# Reading a minibinder's interface with arsenate reductase

A phenylalanine sits beside an aspartate on a helix of our target, arsenate reductase from Bacteroidota. Strands and a serine-rich loop extend the site, which a 65-residue minibinder meets mainly through its second helix. All structures and binding effects here are model predictions, and experiments might show something different.

Target sequence: MEHKKKIEMELKFIYNSNQLKEREALAYIKSLDKHVINELDVHKMNITESQLADLARKLDVEVAGLLDEEKEYYQDNLKGKDLSENDILGIIASHPEVLKTPIVSSHESATFVGSSYDFNNIDLEFSSNKGELSNPDEKDN

Starting binder: QESSEEKIIKYLEEARELLRKKGDPPNARIYLLKALNEIRENGGSFEARKLLKEAFEELKKAAAQ

Backbone model:
Amino acid sequence: MEHKKKIEMELKFIYNSNQLKEREALAYIKSLDKHVINELDVHKMNITESQLADLARKLDVEVAGLLDEEKEYYQDNLKGKDLSENDILGIIASHPEVLKTPIVSSHESATFVGSSYDFNNIDLEFSSNKGELSNPDEKDN
Amino acid sequence: QESSEEKIIKYLEEARELLRKKGDPPNARIYLLKALNEIRENGGSFEARKLLKEAFEELKKAAAQ
């Protein structure tokens, strides 16, 4: 009974340590959930094809959605090619820099992270004054 | 099949259940981020955005524990 664990809600943070913004996002999430973050740095560690397939499923994207189209490797080698899912998984496993990162993942689900602001400043895009439910300057409708 | 608004609401409800019933703030954060990403990509109603804000504040309180 005492070991009815609060199921440890370990989050994997999958990122590329070469990217300053991703290191900043990692630092921020660790300050929030400091004992539950398991880091996976794709610059230093292997990620397998089966892990990538599982990740696509958790992200609810096609395998092609794992590719970061802004990466030099994608632009130079992948753009415009007719690649199967297995081709894409093998390419990412061999060239992990082409994986779209950061990703935060649990055992159930995963999502992409845009920046450290995603964790705290959700109102940035909503910018509006008090009275959002009744707009004083919009007299109709 | 599912509209974007329906996805957003579903993610928010899951996050709140994780916070209130399961005590799982890290997993709830994933669902809040999914809702945020959906709103950024496809837009969201005023009500969906309000619910997201409320759920995020609830997450902050739970995570501060």

Each round alters the best design so far, and substitutions carry forward only when they improve on it.

## Round 1: L33N

Binder L33, on helix 2, rests against target T111, D118 and F119. Is L33N likely to make the binder stickier?

No, it is predicted to be far less sticky, and no reliable pose emerges. Polar asparagine probably cannot replace leucine's nonpolar surface beside the aromatic ring.

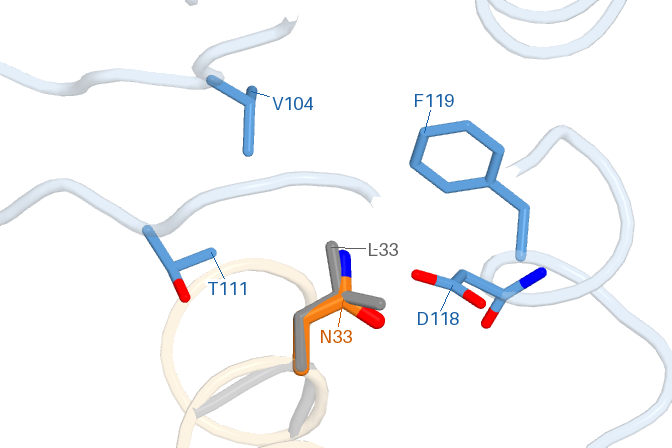
L33N laid onto the earlier pose, with the old side chain gray, the new one orange, and target T111, D118 and F119 blue. In every panel, a dashed line is a polar contact in that particular model; only those that persist from model to model count as bonds in the text.

## Round 2: N37L

One turn along, binder N37 hydrogen-bonds to target T111 and the backbone of F112. Does N37L leave affinity intact?

Yes, predicted affinity is about the same. However, the binder docks differently, with leucine against target M9, S106, S109, A110 and T111. New packing may offset the lost hydrogen bonds.

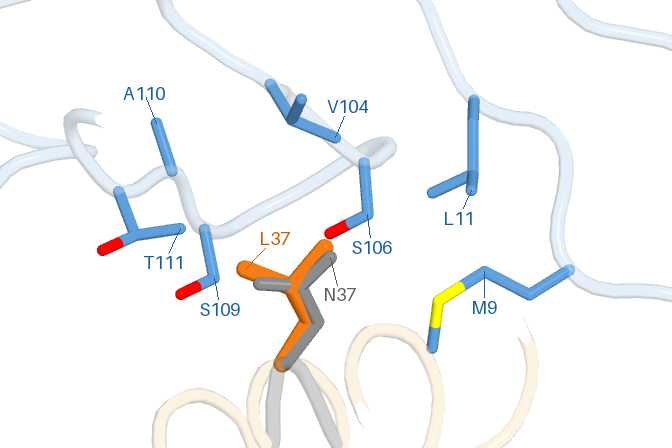
N37L near target M9, S106 and T111, with the old binder laid onto the new pose.

## Round 3: K34M

Binder K34, on helix 2, hydrogen-bonds to target S109 and the backbones of K58 and A110. Should K34M bind worse than the best design so far?

Yes, it is expected to bind far worse, with no dependable pose. Methionine has similar reach but cannot donate those hydrogen bonds, which likely explains the loss.

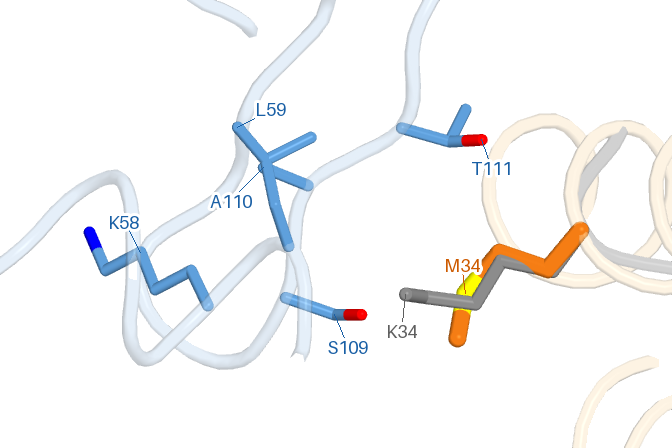
K34M laid onto the earlier pose, near target K58, S109 and A110.

## Round 4: R49N

Binder R49, on helix 3, lies against target F126. Does binding drop with R49N?

No, modelled binding holds steady. Asparagine only grazes the ring, while binder I30 and K34 gain contact with target T111, and binder K60 forms a salt bridge with target D123. These gains may compensate.

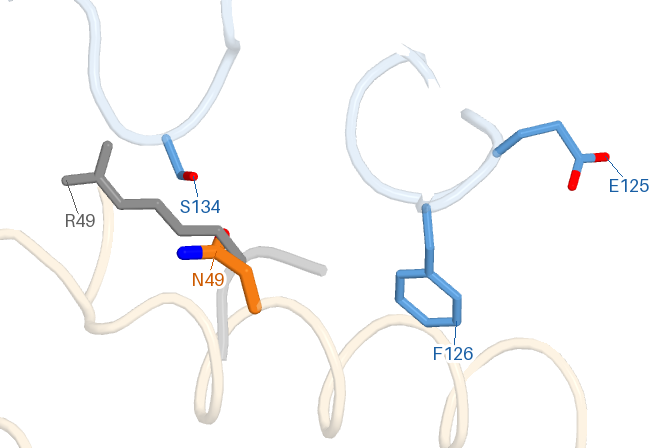
R49N beside target E125, F126 and S134.

## Round 5: K60N

In the starting design, binder K60 on helix 3 just brushes target N120. What happens to affinity with K60N?

Computed affinity hardly moves. Asparagine makes only glancing contact with target L32, and binder R29 and Y31 lose some packing. Neither side chain at this position seems to contribute much.

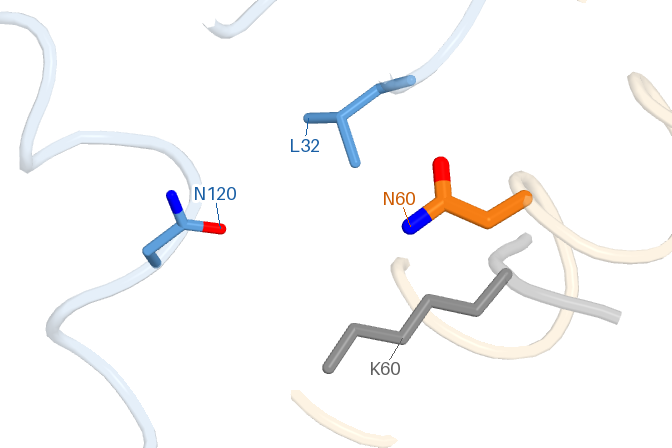
K60N with target L32 and N120.

## Round 6: L36N

Binder L36, on helix 2, leans on target D118 and I122. Would L36N help or hurt the interaction?

Neither, really, in the prediction. Asparagine skims target D118 and N121. Binder I30 gains packing while R29, R49 and F56 lose some, so the contacts do not readily explain the tolerance.

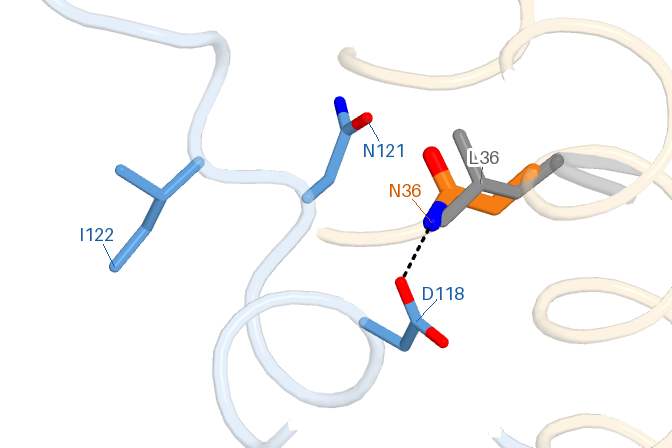
L36N near target D118, N121 and I122.

## Round 7: D24Y

Binder D24, in the loop before helix 2, scarcely reaches target M9. Is D24Y likely to make the binder stickier?

No, predicted binding is far weaker, and no trustworthy pose appears. So faint a contact cannot explain this, though tyrosine might crowd or reshape the loop.

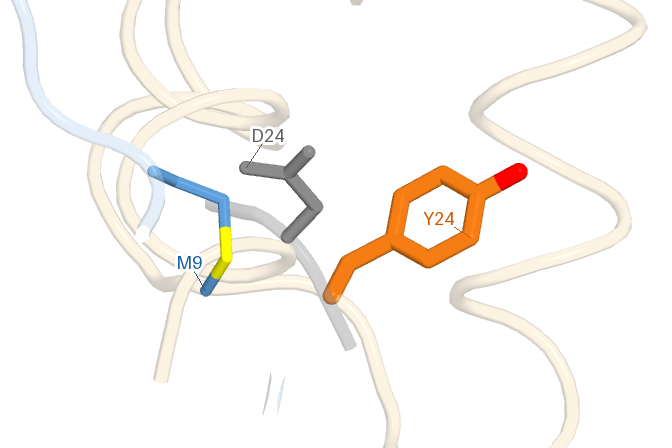
D24Y laid onto the earlier pose, beside target M9.

## Round 8: L36I

Binder L36 still sits against target D118 and I122. Does L36I leave affinity unchanged?

No, predicted affinity actually increases, and L36I carries forward. Isoleucine contacts target I122 and F126, while binder D24 and N27 gain hydrogen bonds to target H107 and S109, respectively. Branching nearer the backbone may seat the helix more favorably.

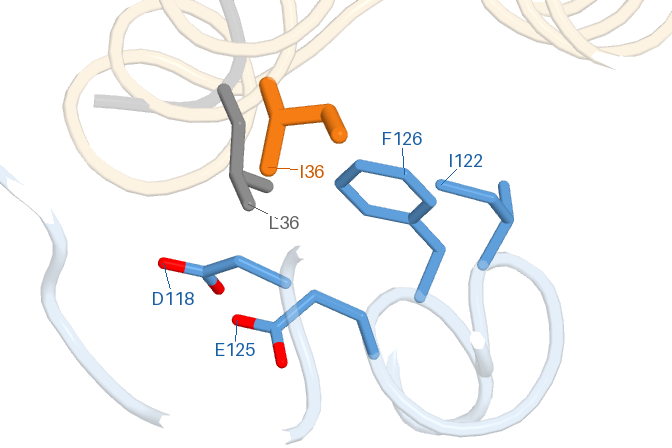
L36I among target D118, I122 and F126.

## Round 9: K34R

Binder K34 now hydrogen-bonds to the backbone of target A110. Should we expect K34R to bind worse?

No, it is predicted to bind about as well, so lysine stays. Arginine bonds to the backbones of target K58 and A110, while binder I30 and Y31 lose some packing. Taken with methionine's result, this suggests the position needs a positively charged hydrogen-bond donor.

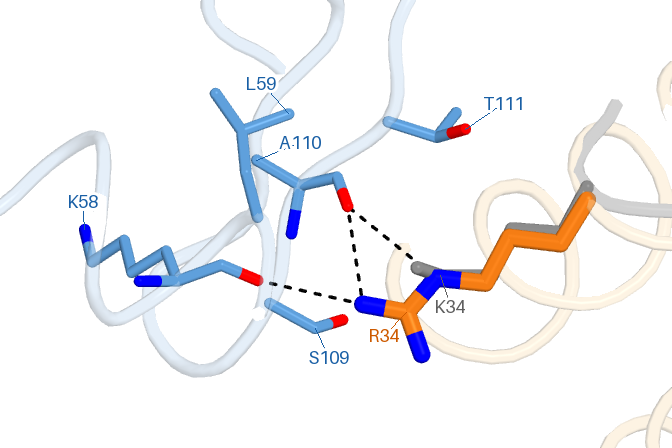
K34R near target K58, A110 and T111.

## Round 10: A63E

Binder A63, late in helix 3, lightly brushes target D33, K34 and H35. Does binding drop with A63E?

No, modelled binding climbs, and A63E is kept. Glutamate lies against target H35 and hydrogen-bonds to it, and binder R29 also meets that histidine. These gains may outweigh the loss of R29's salt bridge with target D33.

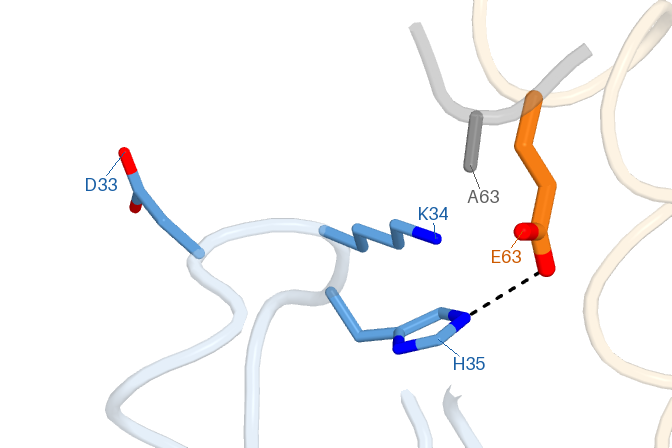
A63E beside target D33, K34 and H35.

## Round 11: P26G+N27L+I39A

On helix 2, binder P26 contacts target E8, M9 and L11; binder N27 hydrogen-bonds to target S106, E108 and S109; and binder I39 meets target F126. What happens to affinity with P26G+N27L+I39A?

Predicted affinity falls sharply. Glycine hardly reaches the target, leucine touches target E108 without the hydrogen bonds, and alanine makes no lasting contact. Any of these losses could contribute.

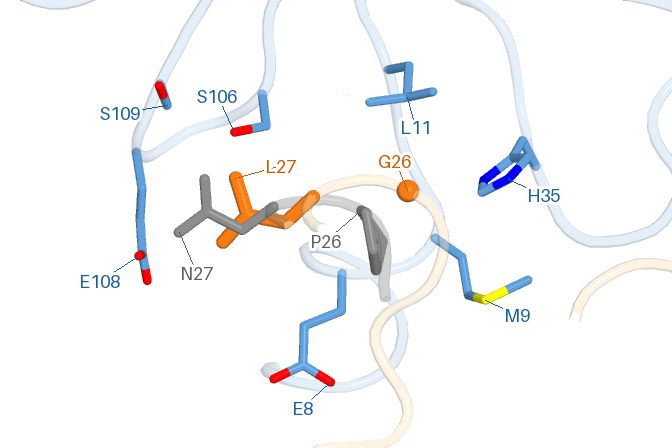
P26G and N27L near target M9, L11, S106 and E108.

## Round 12: R29L

Binder R29, on helix 2, lies against target H35 and F119 and hydrogen-bonds to the latter's backbone. Would R29L help or hurt?

It is predicted to hurt. The pose shifts, and leucine only skims target L11, I29, L32 and D33. Losing the backbone bond probably loosens the helix's placement.

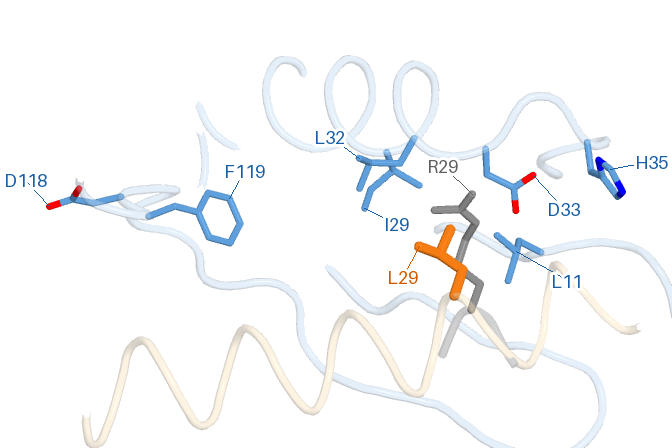
R29L among target L11, L32, H35 and F119.

## Round 13: R29N

Binder R29 remains in place, spanning target H35 and F119. Is R29N likely to make the binder stickier?

No, computed binding is far weaker, with no credible pose. Polarity alone seems insufficient: asparagine lacks arginine's reach and charge, and offers less nonpolar surface than leucine.

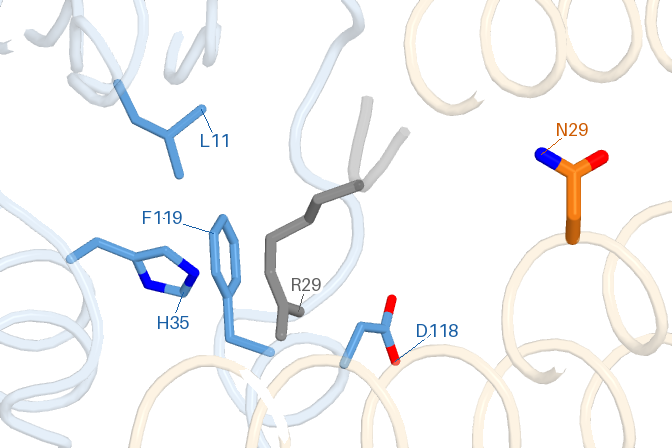
R29N laid onto the earlier pose, near target H35 and F119.

## Round 14: P26N+R40K+E63A

Binder P26 meets target E8, M9 and L11; binder R40, on helix 2, forms a salt bridge with target D118; and binder E63 bonds to target H35. Does P26N+R40K+E63A leave affinity intact?

No, predicted affinity drops steeply, and the binder cannot be placed reliably. E63A undoes an earlier gain, but its share cannot be separated from losing proline's rigidity or shortening the basic side chain.

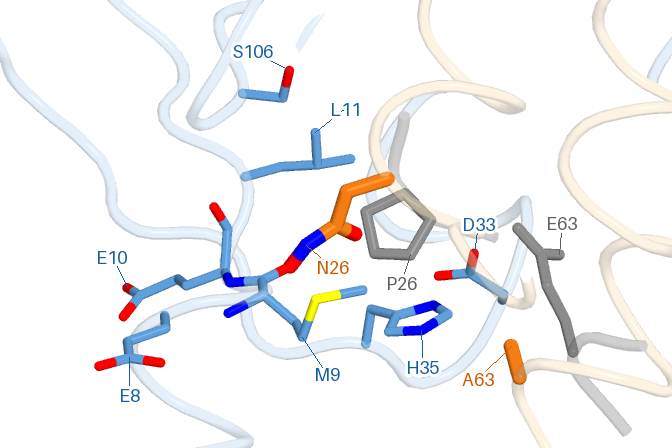
P26N and E63A with target E8, M9, L11 and H35.

## Round 15: I30V+Y31F+K34R

On helix 2, binder I30 nestles among target L11, V104, S105, S109, A110 and T111. Binder Y31 touches target S109, and binder K34 engages target A110 and T111. Should I30V+Y31F+K34R bind worse than the best design so far?

No, it is expected to bind better, and all three carry forward. Valine retains target S109, A110 and T111, phenylalanine grazes target S109, and arginine adds a bond to the backbone of target K58. That bond may help, but K34R alone is neutral in round 9, so no single substitution earns the credit.

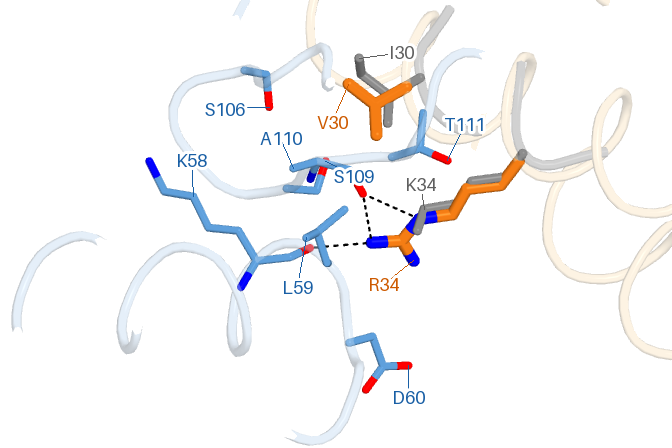
I30V and K34R near target K58, S109, A110 and T111.

## Round 16: I36Y

Binder I36 now rests on target D118. Does binding drop with I36Y?

Yes, modelled binding drops a long way. Tyrosine contacts target D118 and I122, but the pose shifts and binder R29 loses its bond to the backbone of target F119. Since leucine, asparagine and isoleucine are all accommodated, bulk is the likely problem.

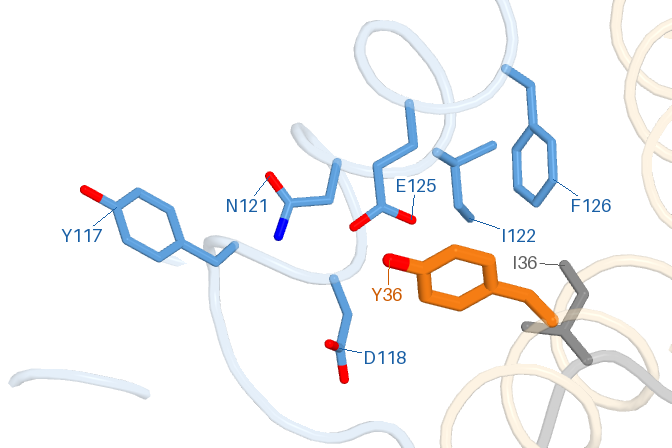
I36Y among target D118, I122 and F126.

## Round 17: K22R+V30S+K53R

Binder K22, on helix 1, grazes target I7; binder V30 sits against target S109, A110 and T111; and binder K53, on helix 3, now has no consistent partner. What happens to affinity with K22R+V30S+K53R?

Computed affinity falls greatly, leaving no convincing pose. Serine in place of a packed valine is a plausible cause, though the arginines cannot be ruled out.

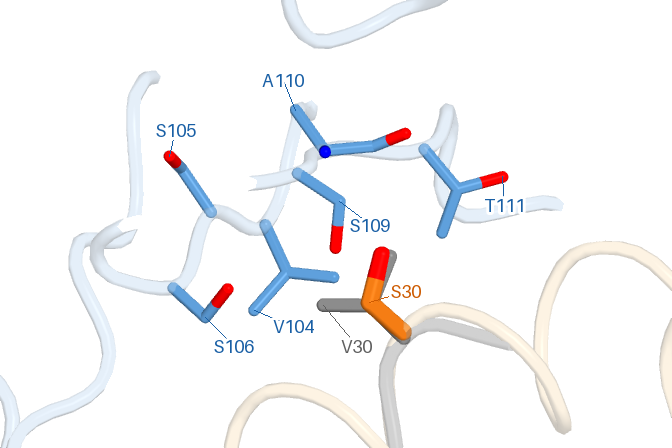
V30S laid onto the earlier pose, near target S109, A110 and T111.

## Round 18: V30I

Binder V30 still meets target S109, A110 and T111. Would V30I help or hurt?

Neither, really: predicted binding is about the same, so valine stays. Isoleucine also reaches target V104 and S105 without evident benefit, suggesting that either branched nonpolar residue suffices.

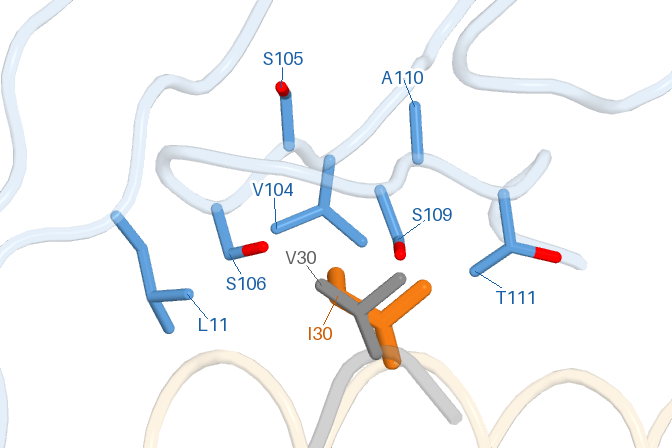
V30I among target V104, S105, S109, A110 and T111.

## What this target wants from a binder

The best design overall comes from round 15. It carries I30V+Y31F+K34R+L36I+A63E and is predicted to bind far better than the start.

Final binder: QESSEEKIIKYLEEARELLRKKGDPPNARVFLLRAINEIRENGGSFEARKLLKEAFEELKKAEAQ

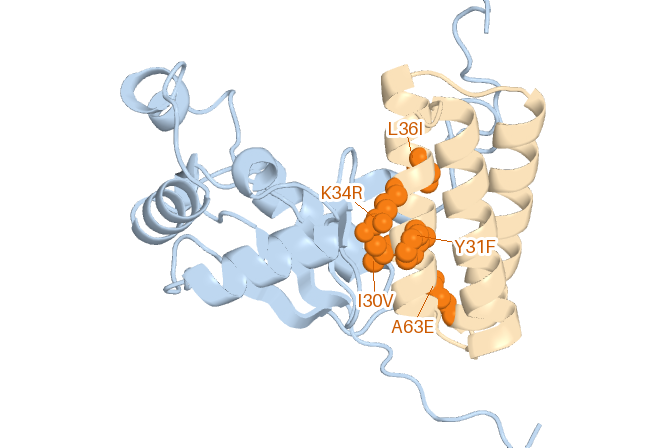
The final complex, with the target pale blue, the binder pale orange, and side chains that differ from the start as orange spheres.

The predictions favor an interface carried by binder helix 2, with a nonpolar center: leucine at 33 against target F119, valine or isoleucine at 30, and isoleucine at 36. Around it they favor long, positive side chains that reach the target's backbone, namely arginine at 29 and arginine or lysine at 34.

Binder P26, N27 and R40 supply packing, hydrogen bonds and a salt bridge, though none is tested alone. Binder N37 seems to matter more for the pose than for predicted affinity. Glutamate is favored over alanine at binder position 63, although its bond to target H35 is not evident in the final model, while positions 49 and 60 tolerate asparagine.

In the binder, the predictions disfavor tyrosine at 24 or 36, asparagine at 33, methionine at 34, and shorter, uncharged side chains at 29.